# Mutational analysis of an antibody Fv designed against a tail component protein

Target, tail component: MKAKELYKILSSTKIPCAYMIHTEKVSPPFLIYRGSGANNFKSDDEVYYTDYGYTIEYYFKEKDEEKEEAIEKVLNQNKIIWEKSEDVYIDSEKLFLIYYTI

Starting Fv: VH: QVQLVQSGAEVKKPGSSVKVSCKASGGSFSTDIFSWVRQAPGQGLEYLGEVLPLPGNINYNKKFKGRVTITADKSTSTAYMELSSLRSEDTAVYYCARMYDIFKPPELVKAYWGQGTMVTVSS VL: DVVMTQSPLSLPVTLGQPASISCRSSQSLLFGHGTTLLNWFQQRPGQSPRRLIYKGSNRDSGVPDRFSGSGSGTDFTLKISRVEAEDVGVYYCMQHLEYPFTFGQGTKLEIK

In silico complex, binder last:
């Protein structure tokens, strides 16, 4: 999946969304997605390179399960398999993070 | 003000590994994106990969066939890049850089580069 | 991978004259609602790189206004309106549309 395709999917949630960084000033809640590194399969002395995945980062000040459900719904509608993190507190920014691995 | 201080120069034999450190100060570390870029003598810049320490997202240049391992240690505010199975063509200056902050637009983020770490691979 | 091609690779310039550096990408760097994912860097002799231009055309903080970036899609230009002695160095374009991020080969600017 290309970055532009995922942008269209996530933007349909109406949550401010950017690839890698927001290029405009935004306030939480917002989404950032970025490549999750090489999805490598390793064997003995060799790395098998298959697909690039994404990490979708949802930053928020107040818990809003409706927004989480909206994200998960658009992923499901596009047949994207995802794993969801627990709520993670970012002390320096006084924000929460949930990340989805796809 | 962010400062990036890298570990010192290294001389390595082919087939060994090198691990370069990049100690950050003055920033939020966990939400900064740390990039690794190398430059062979007389050559251009080459991207190796990057890490966002929280949530631990990492991206690699596939050219290196998994020889690069990038990590971050939040407790010491230090990013690391390890290159294994060294070859003579890996002789280069290795830079770490913080060019992005996930909470600020680019006009509010100064790009900071470490001083560079010379890695020489010689038989 | 996105291929970034710079020209010229060597650019001797008379002091006080303009300079122009071209960068071409193998695919459009336009993303979202019109954001160009292209940076320009300057590397002075013996120094670490320094960002000059972000988003294709925006000068970074502290960059003199004689530097300007332009272009869209796949074709980009860095211009220096009046070259000064301190401008000697190598200039790189970099795309950050797709991993791995890639640089042009560099353009070495020298004073004649």
């Amino acid at each position: 999946m290309k970055a532009k395709e995922l942008y269209k999917i996530l933007s349909s949630t109406k949550i401010p969304c950017a690839y890698m960084i927001h290029t405009e000033k935004v306030s939480p809640p917002f989404l950032i997605y970025r490549g999750s590194g090489a999805n490598n399969f390793k064997s003995d002395d060799e790395v098998y390179y298959t697909d690039y995945g994404y990490t979708i980062e949802y930053y928020f000040k107040e818990k809003d399960e409706e927004k989480e459900e909206a994200i998960e719904k658009v992923l499901n509608q596009n047949k994207i398999i995802w794993e969801k993190s627990e709520d993670v507190y970012i002390d320096s920014e006084k924000l929460f993070l949930i990340y989805y691995t796809i | 003000q962010v400062q990036l201080v890298q570990s010192g120069a290294e001389v390595k034999k082919p087939g060994s590994s090198v691990k370069v450190s990049c100690k950050a100060s003055g920033g939020s570390f966990s939400t900064d994106i740390f990039s690794w870029v190398r430059q062979a003598p007389g050559q251009g810049l080459e991207y190796l990969g990057e890490v966002l320490p929280l949530p631990g997202n990492i991206n690699y240049n596939k050219k290196f066939k998994g020889r690069v391992t990038i990590t971050a240690d939040k407790s010491t505010s230090t990013a690391y890049m390890e290159l294994s199975s060294l070859r003579s063509e890996d002789t280069a200056v290795y830079y770490c850089a913080r060019m992005y902050d996930i909470f600020k637009p680019p006009e509010l983020v100064k790009a900071y580069w470490g001083q560079g770490t010379m890695v020489t691979v010689s038989s | 991978d996105v291929v970034m091609t710079q020209s010229p690779l060597s650019l001797p310039v008379t002091l006080g004259q303009p300079a122009s550096i071209s960068c071409r990408s193998s695919q459009s760097l336009l993303f979202g609602h019109g954001t160009t994912l292209l940076n320009w860097f300057q590397q002075r002799p013996g120094q670490s790189p320094r960002r000059l231009i972000y988003k294709g055309s925006n000068r970074d903080s502290g960059v003199p206004d004689r530097f300007s970036g332009s272009g869209s899609g796949t074709d980009f230009t860095l211009k220096i309106s009046r070259v000064e002695a301190e401008d000697v160095g190598v200039y790189y374009c970099m795309q950050h549309l797709e991993y791995p991020f890639t640089f042009g080969q560099g353009t070495k600017l020298e004073i004649k």

The site comprised a sheet face on the target (including R34, E57, Y59, L97 and Y99), a strand and loop spanning Y19 to K25, and a helix bearing K4 and Y7. VH covered most of the sheet, VL covered the helix, and both met the loop. Numbering is sequential along each chain, and residues without a VH or VL label belong to the target. All structures and binding outcomes here were predicted by computation, and none came from an assay.

## 1. VH I58->V and VL F101->Y

The double mutant VH I58->V, VL F101->Y was predicted to be affinity-reducing. VH I58 in CDR-H2 had shared a backbone hydrogen bond with target G37, and VL F101 in CDR-L3 had rested against M20. The variant could not be placed reliably on the target, and neither mutation could be blamed individually. The start remained the running best.

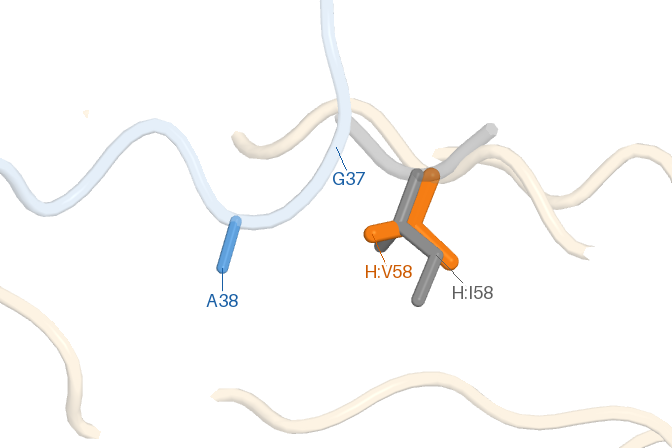
VH I58->V is shown with the old side chain in gray, the new one in orange, and target G37 and A38 in blue. Dashes in these pictures mark polar contacts in a single prediction; the discussion ignores those that don't recur across predictions.

## 2. VL F31->Y

In mutant VL F31->Y, predicted binding was diminished. This CDR-L1 phenylalanine had nestled among target A3, K4, Y7 and Y19. No dependable binding geometry emerged for tyrosine, whose added hydroxyl may have been hard to bury there. Phenylalanine was retained.

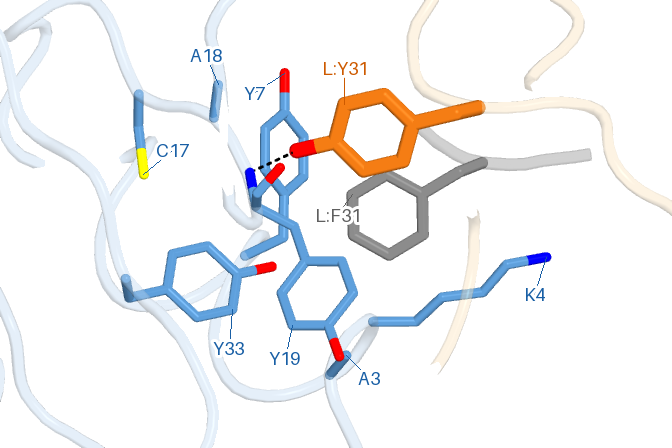
VL F31->Y is shown with target A3, K4, Y7 and Y19.

## 3. VL Y99->W

Once VL Y99->W was in the sequence, computed affinity was essentially unchanged. The CDR-L3 tyrosine had lain against target G35, whereas tryptophan only grazed Y19. VL L97 gained contact with K4, while VH N57 lost its hydrogen bond to T55. The mutation was not kept.

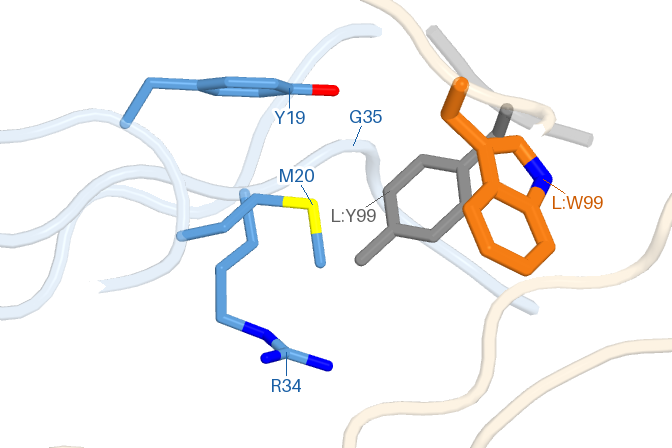
VL Y99->W is shown with target Y19, M20, R34 and G35.

## 4. VL G32->P

Applied to this binder, VL G32->P yielded tighter predicted binding and became the running best. The CDR-L1 glycine had scarcely reached target Y7, but proline packed against both K4 and Y7. Proline probably supplied nonpolar surface to the helix while stiffening the binder loop. Elsewhere, VH N57 and VH N59 gained contacts with S36, and VL Y99 with Y52.

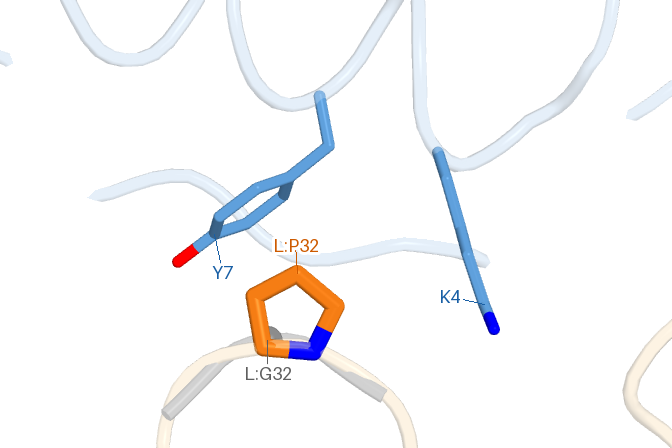
VL G32->P is shown with target K4 and Y7.

## 5. VH I102->W

All told, the VH I102->W variant was expected to bind more weakly and was set aside. The CDR-H3 isoleucine had contacted target Y59, and tryptophan added F30, I32, R34 and I90. However, VH N57 lost its contacts with R34 and S36 and packed against T55, suggesting that the large ring disturbed neighboring interactions.

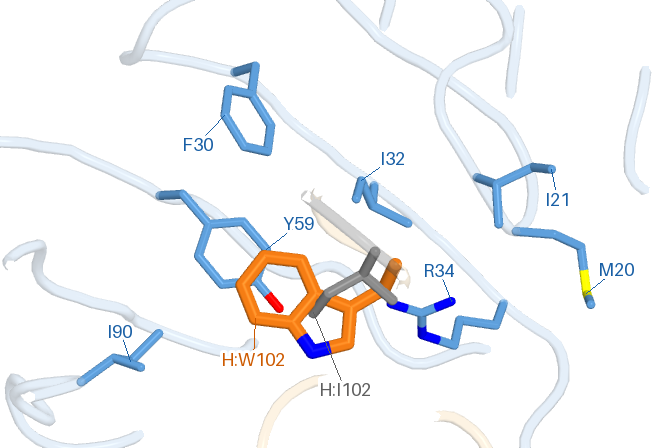
VH I102->W is shown with target F30, I32, R34, Y59 and I90.

## 6. VH I33->F

Our calculations indicated that VH I33->F disfavored complex formation. The CDR-H1 isoleucine had lightly touched target M20, I21 and R34. Phenylalanine pressed against R34, but VH N57 lost its hydrogen bond to S36 and VH N59 its packing against G35 and S36, possibly through crowding. Isoleucine stayed.

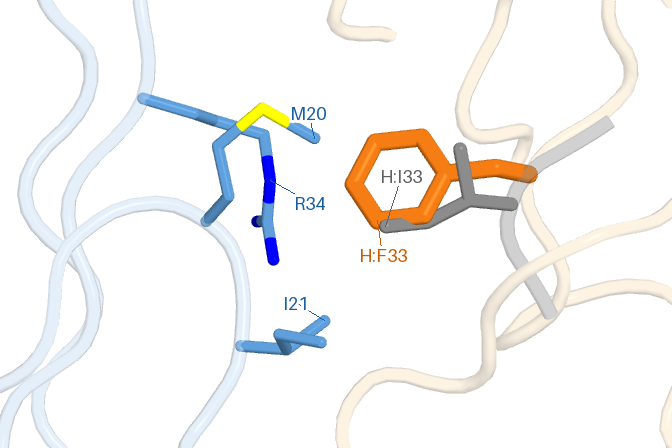
VH I33->F is shown with target M20, I21 and R34.

## 7. VH L54->V

Mutant VH L54->V was classified computationally as affinity-neutral. The CDR-H2 leucine had reached target V88 and I90, and the shorter valine kept only I90. Losing VH L52 packing with R34 and the VH N59 hydrogen bond to G37 carried no evident cost. Leucine was retained.

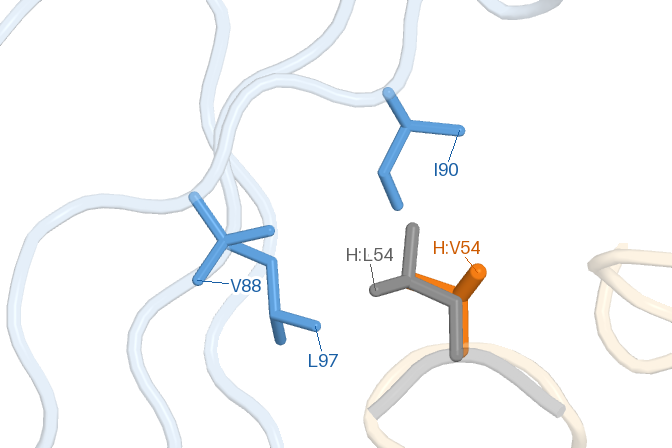
VH L54->V is shown with target V88, I90 and L97.

## 8. VH P55->I

In mutant VH P55->I, predicted binding was greatly enhanced, giving a new running best. The CDR-H2 proline had contacted target L97 and Y99. Isoleucine contacted E57 and Y99, while neighboring VH L54 took up L97. A branched aliphatic side chain may have fitted this sheet surface better, and removing proline may have let the loop adjust.

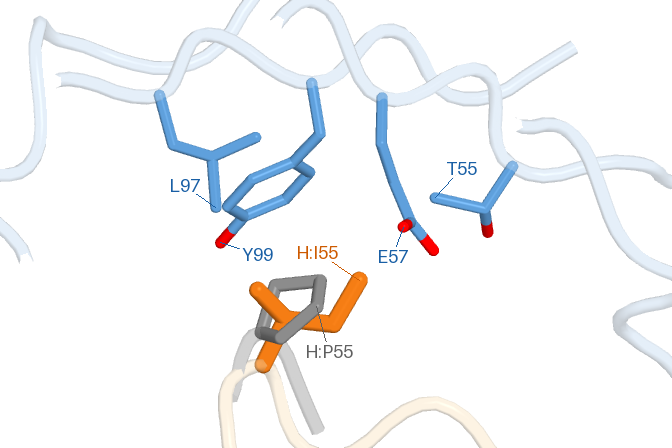
VH P55->I is shown with target T55, E57, L97 and Y99.

## 9. VL L37->F

With VL L37->F in the sequence, modelled affinity stayed about the same. In CDR-L1, phenylalanine kept leucine's contact with target Y19 and added M20. VL P32 and VL L97 also gained packing, perhaps offset by the lost backbone hydrogen bond from VL L30 to K4. The mutation was not carried forward.

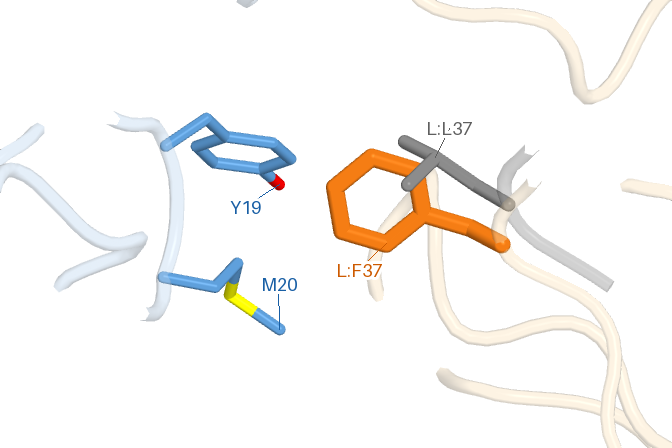
VL L37->F is shown with target Y19 and M20.

## 10. VH D32->S

VH D32->S yielded a binder predicted to be equivalent to the running best. Neither residue at this CDR-H1 position engaged the target consistently, which probably explains the tolerance. VL Y99 gained a hydrogen bond to the G35 backbone without evident benefit. Aspartate stayed.

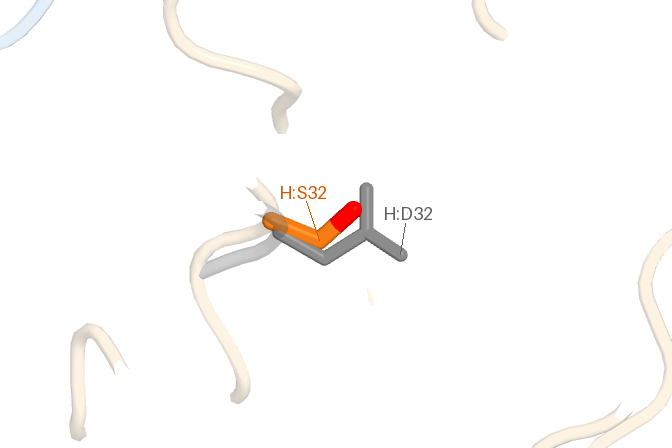
VH D32->S is shown with no target residue near enough to draw.

## 11. VH D101->F and VL F31->V

Overall, the variant combining VH D101->F and VL F31->V was predicted to bind more weakly and was dropped. The CDR-H3 mutation traded a marginal contact with target I21 for one with E93. In CDR-L1, valine kept Y19 but lost A3, K4 and Y7. Adjacent VL residues gained contacts, while CDR-H2 lost some with R34 and T55. Reduced helix coverage was a plausible cause, although the mutations were not separated.

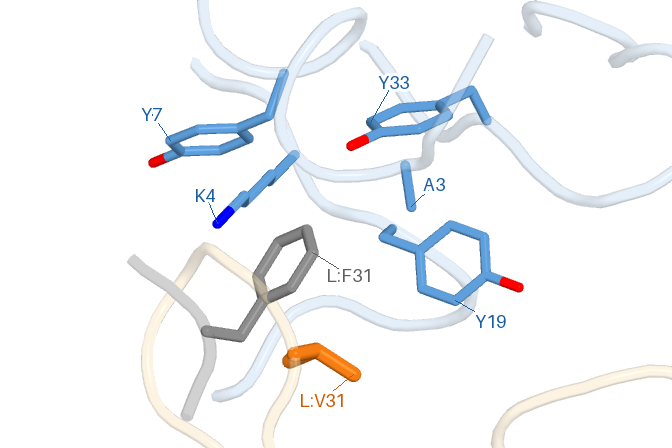
VL F31->V is shown with target A3, K4, Y7 and Y19.

## 12. VH Y100->F

Calculations indicated that VH Y100->F made complex formation less favorable. In CDR-H3, phenylalanine kept tyrosine's contact with target I21 and added M20. VH N57 and VH N59 lost contacts with S36, and VL L37 with Y19, while others formed at T23. The local contacts did not explain why the hydroxyl mattered. Tyrosine was retained.

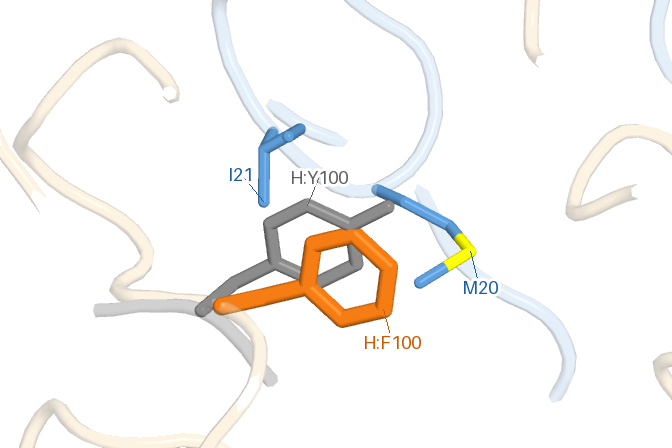
VH Y100->F is shown with target M20 and I21.

## 13. VH L52->R and VH F103->K

The double mutant VH L52->R, VH F103->K was predicted to be strongly affinity-reducing and was discarded. The CDR-H2 leucine had packed against target R34. Arginine formed a salt bridge with E57 and a hydrogen bond with Y59, but brought positive charge beside R34. The CDR-H3 phenylalanine had contacted F30, Y59, E93 and L95, whereas lysine merely brushed E93. Charge repulsion and lost aromatic packing could both have contributed.

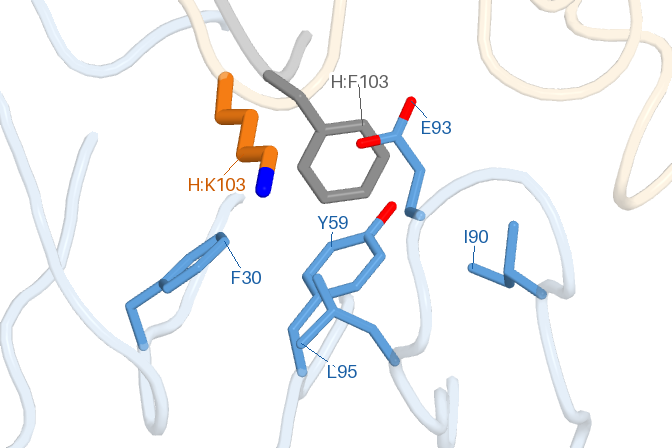
VH F103->K is shown with target F30, Y59, I90, E93 and L95.

## 14. VH I55->W

In mutant VH I55->W, computed binding was sharply diminished. Tryptophan kept isoleucine's contacts with target E57 and Y99, added T55 and L97, and hydrogen-bonded to Y59. Despite some gains elsewhere, VH L52 lost R34, VH L54 lost L97, and VH N57 lost its hydrogen bond to the G35 backbone. The ring was probably too large for CDR-H2 to stay well seated. Isoleucine stayed.

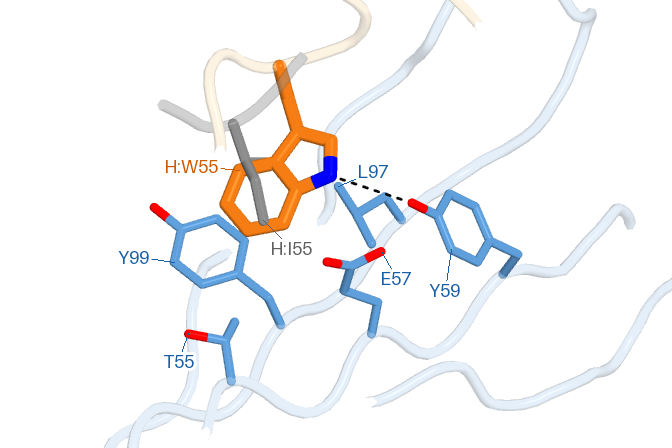
VH I55->W is shown with target T55, E57, Y59, L97 and Y99.

## 15. VL H33->D and VL D60->A

Once VL H33->D and VL D60->A were in the sequence, predicted affinity was higher, and both entered the running best. In CDR-L1, aspartate kept histidine's packing against target Y7 but not its hydrogen bond. VL position 60 in CDR-L2 made no persistent contact before or after. VL P32 and VL L97 gained packing with K4, and VL Y99 a hydrogen bond to the G35 backbone. These indirect gains may have helped, but neither mutation could be credited alone.

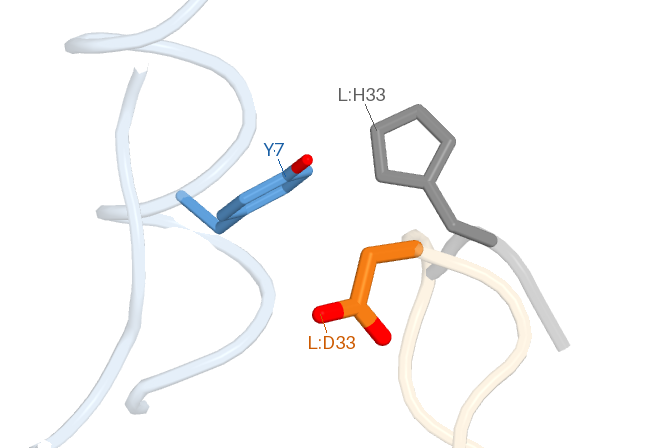
VL H33->D is shown with target Y7.

## 16. VL H96->V

Applied to this binder, VL H96->V yielded predicted binding comparable to the running best. Histidine and valine both packed against target M20, suggesting that this CDR-L3 contact did not require a ring. Histidine was retained.

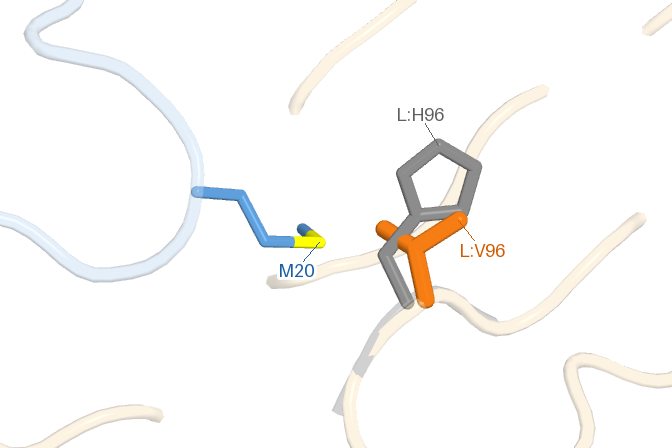
VL H96->V is shown with target M20.

## Best design and preferences of the target

The best design carried VH P55->I, VL G32->P, VL H33->D and VL D60->A. It was predicted to bind far better than the start, and its interface was modelled with confidence.

Final Fv: VH: QVQLVQSGAEVKKPGSSVKVSCKASGGSFSTDIFSWVRQAPGQGLEYLGEVLPLIGNINYNKKFKGRVTITADKSTSTAYMELSSLRSEDTAVYYCARMYDIFKPPELVKAYWGQGTMVTVSS VL: DVVMTQSPLSLPVTLGQPASISCRSSQSLLFPDGTTLLNWFQQRPGQSPRRLIYKGSNRASGVPDRFSGSGSGTDFTLKISRVEAEDVGVYYCMQHLEYPFTFGQGTKLEIK

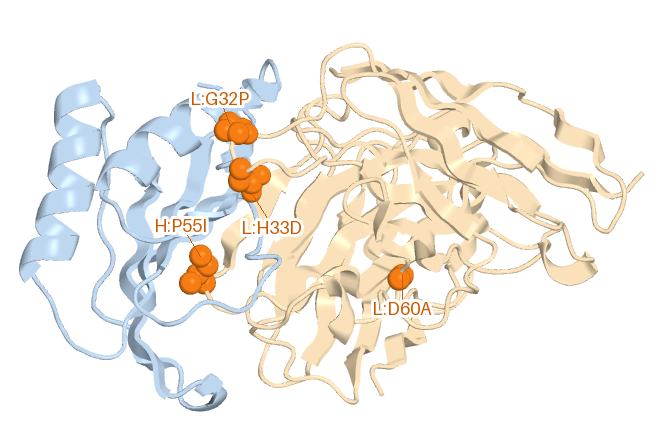
The final complex is shown with the target in pale blue, the binder in pale orange, and side chains differing from the start as orange spheres.

On the target sheet, the predictions favored nonpolar side chains of matched size. Isoleucine outperformed both proline and tryptophan at VH 55, while leucine or valine served at VH 54. VH L52 covered R34 and aromatic VH F103 covered the patch around F30, Y59 and L95, although these two were tested only together. Polar VH N57 and VH N59 supplied hydrogen bonds along G35 to G37.

At the helix, the predictions favored phenylalanine at VL 31 and proline at VL 32, with VL D33 supported only in combination with VL A60. Near target M20 and I21, tyrosine was preferred to phenylalanine at VH 100, whereas VL 37 and VL 96 tolerated the substitutions tried.

The predictions argued against bulky aromatics at VH 33, VH 55 and VH 102, and against introducing positive charges together at VH 52 and VH 103. Extra contacts from one large side chain repeatedly failed to help when CDR-H2 lost interactions with target R34 to S36.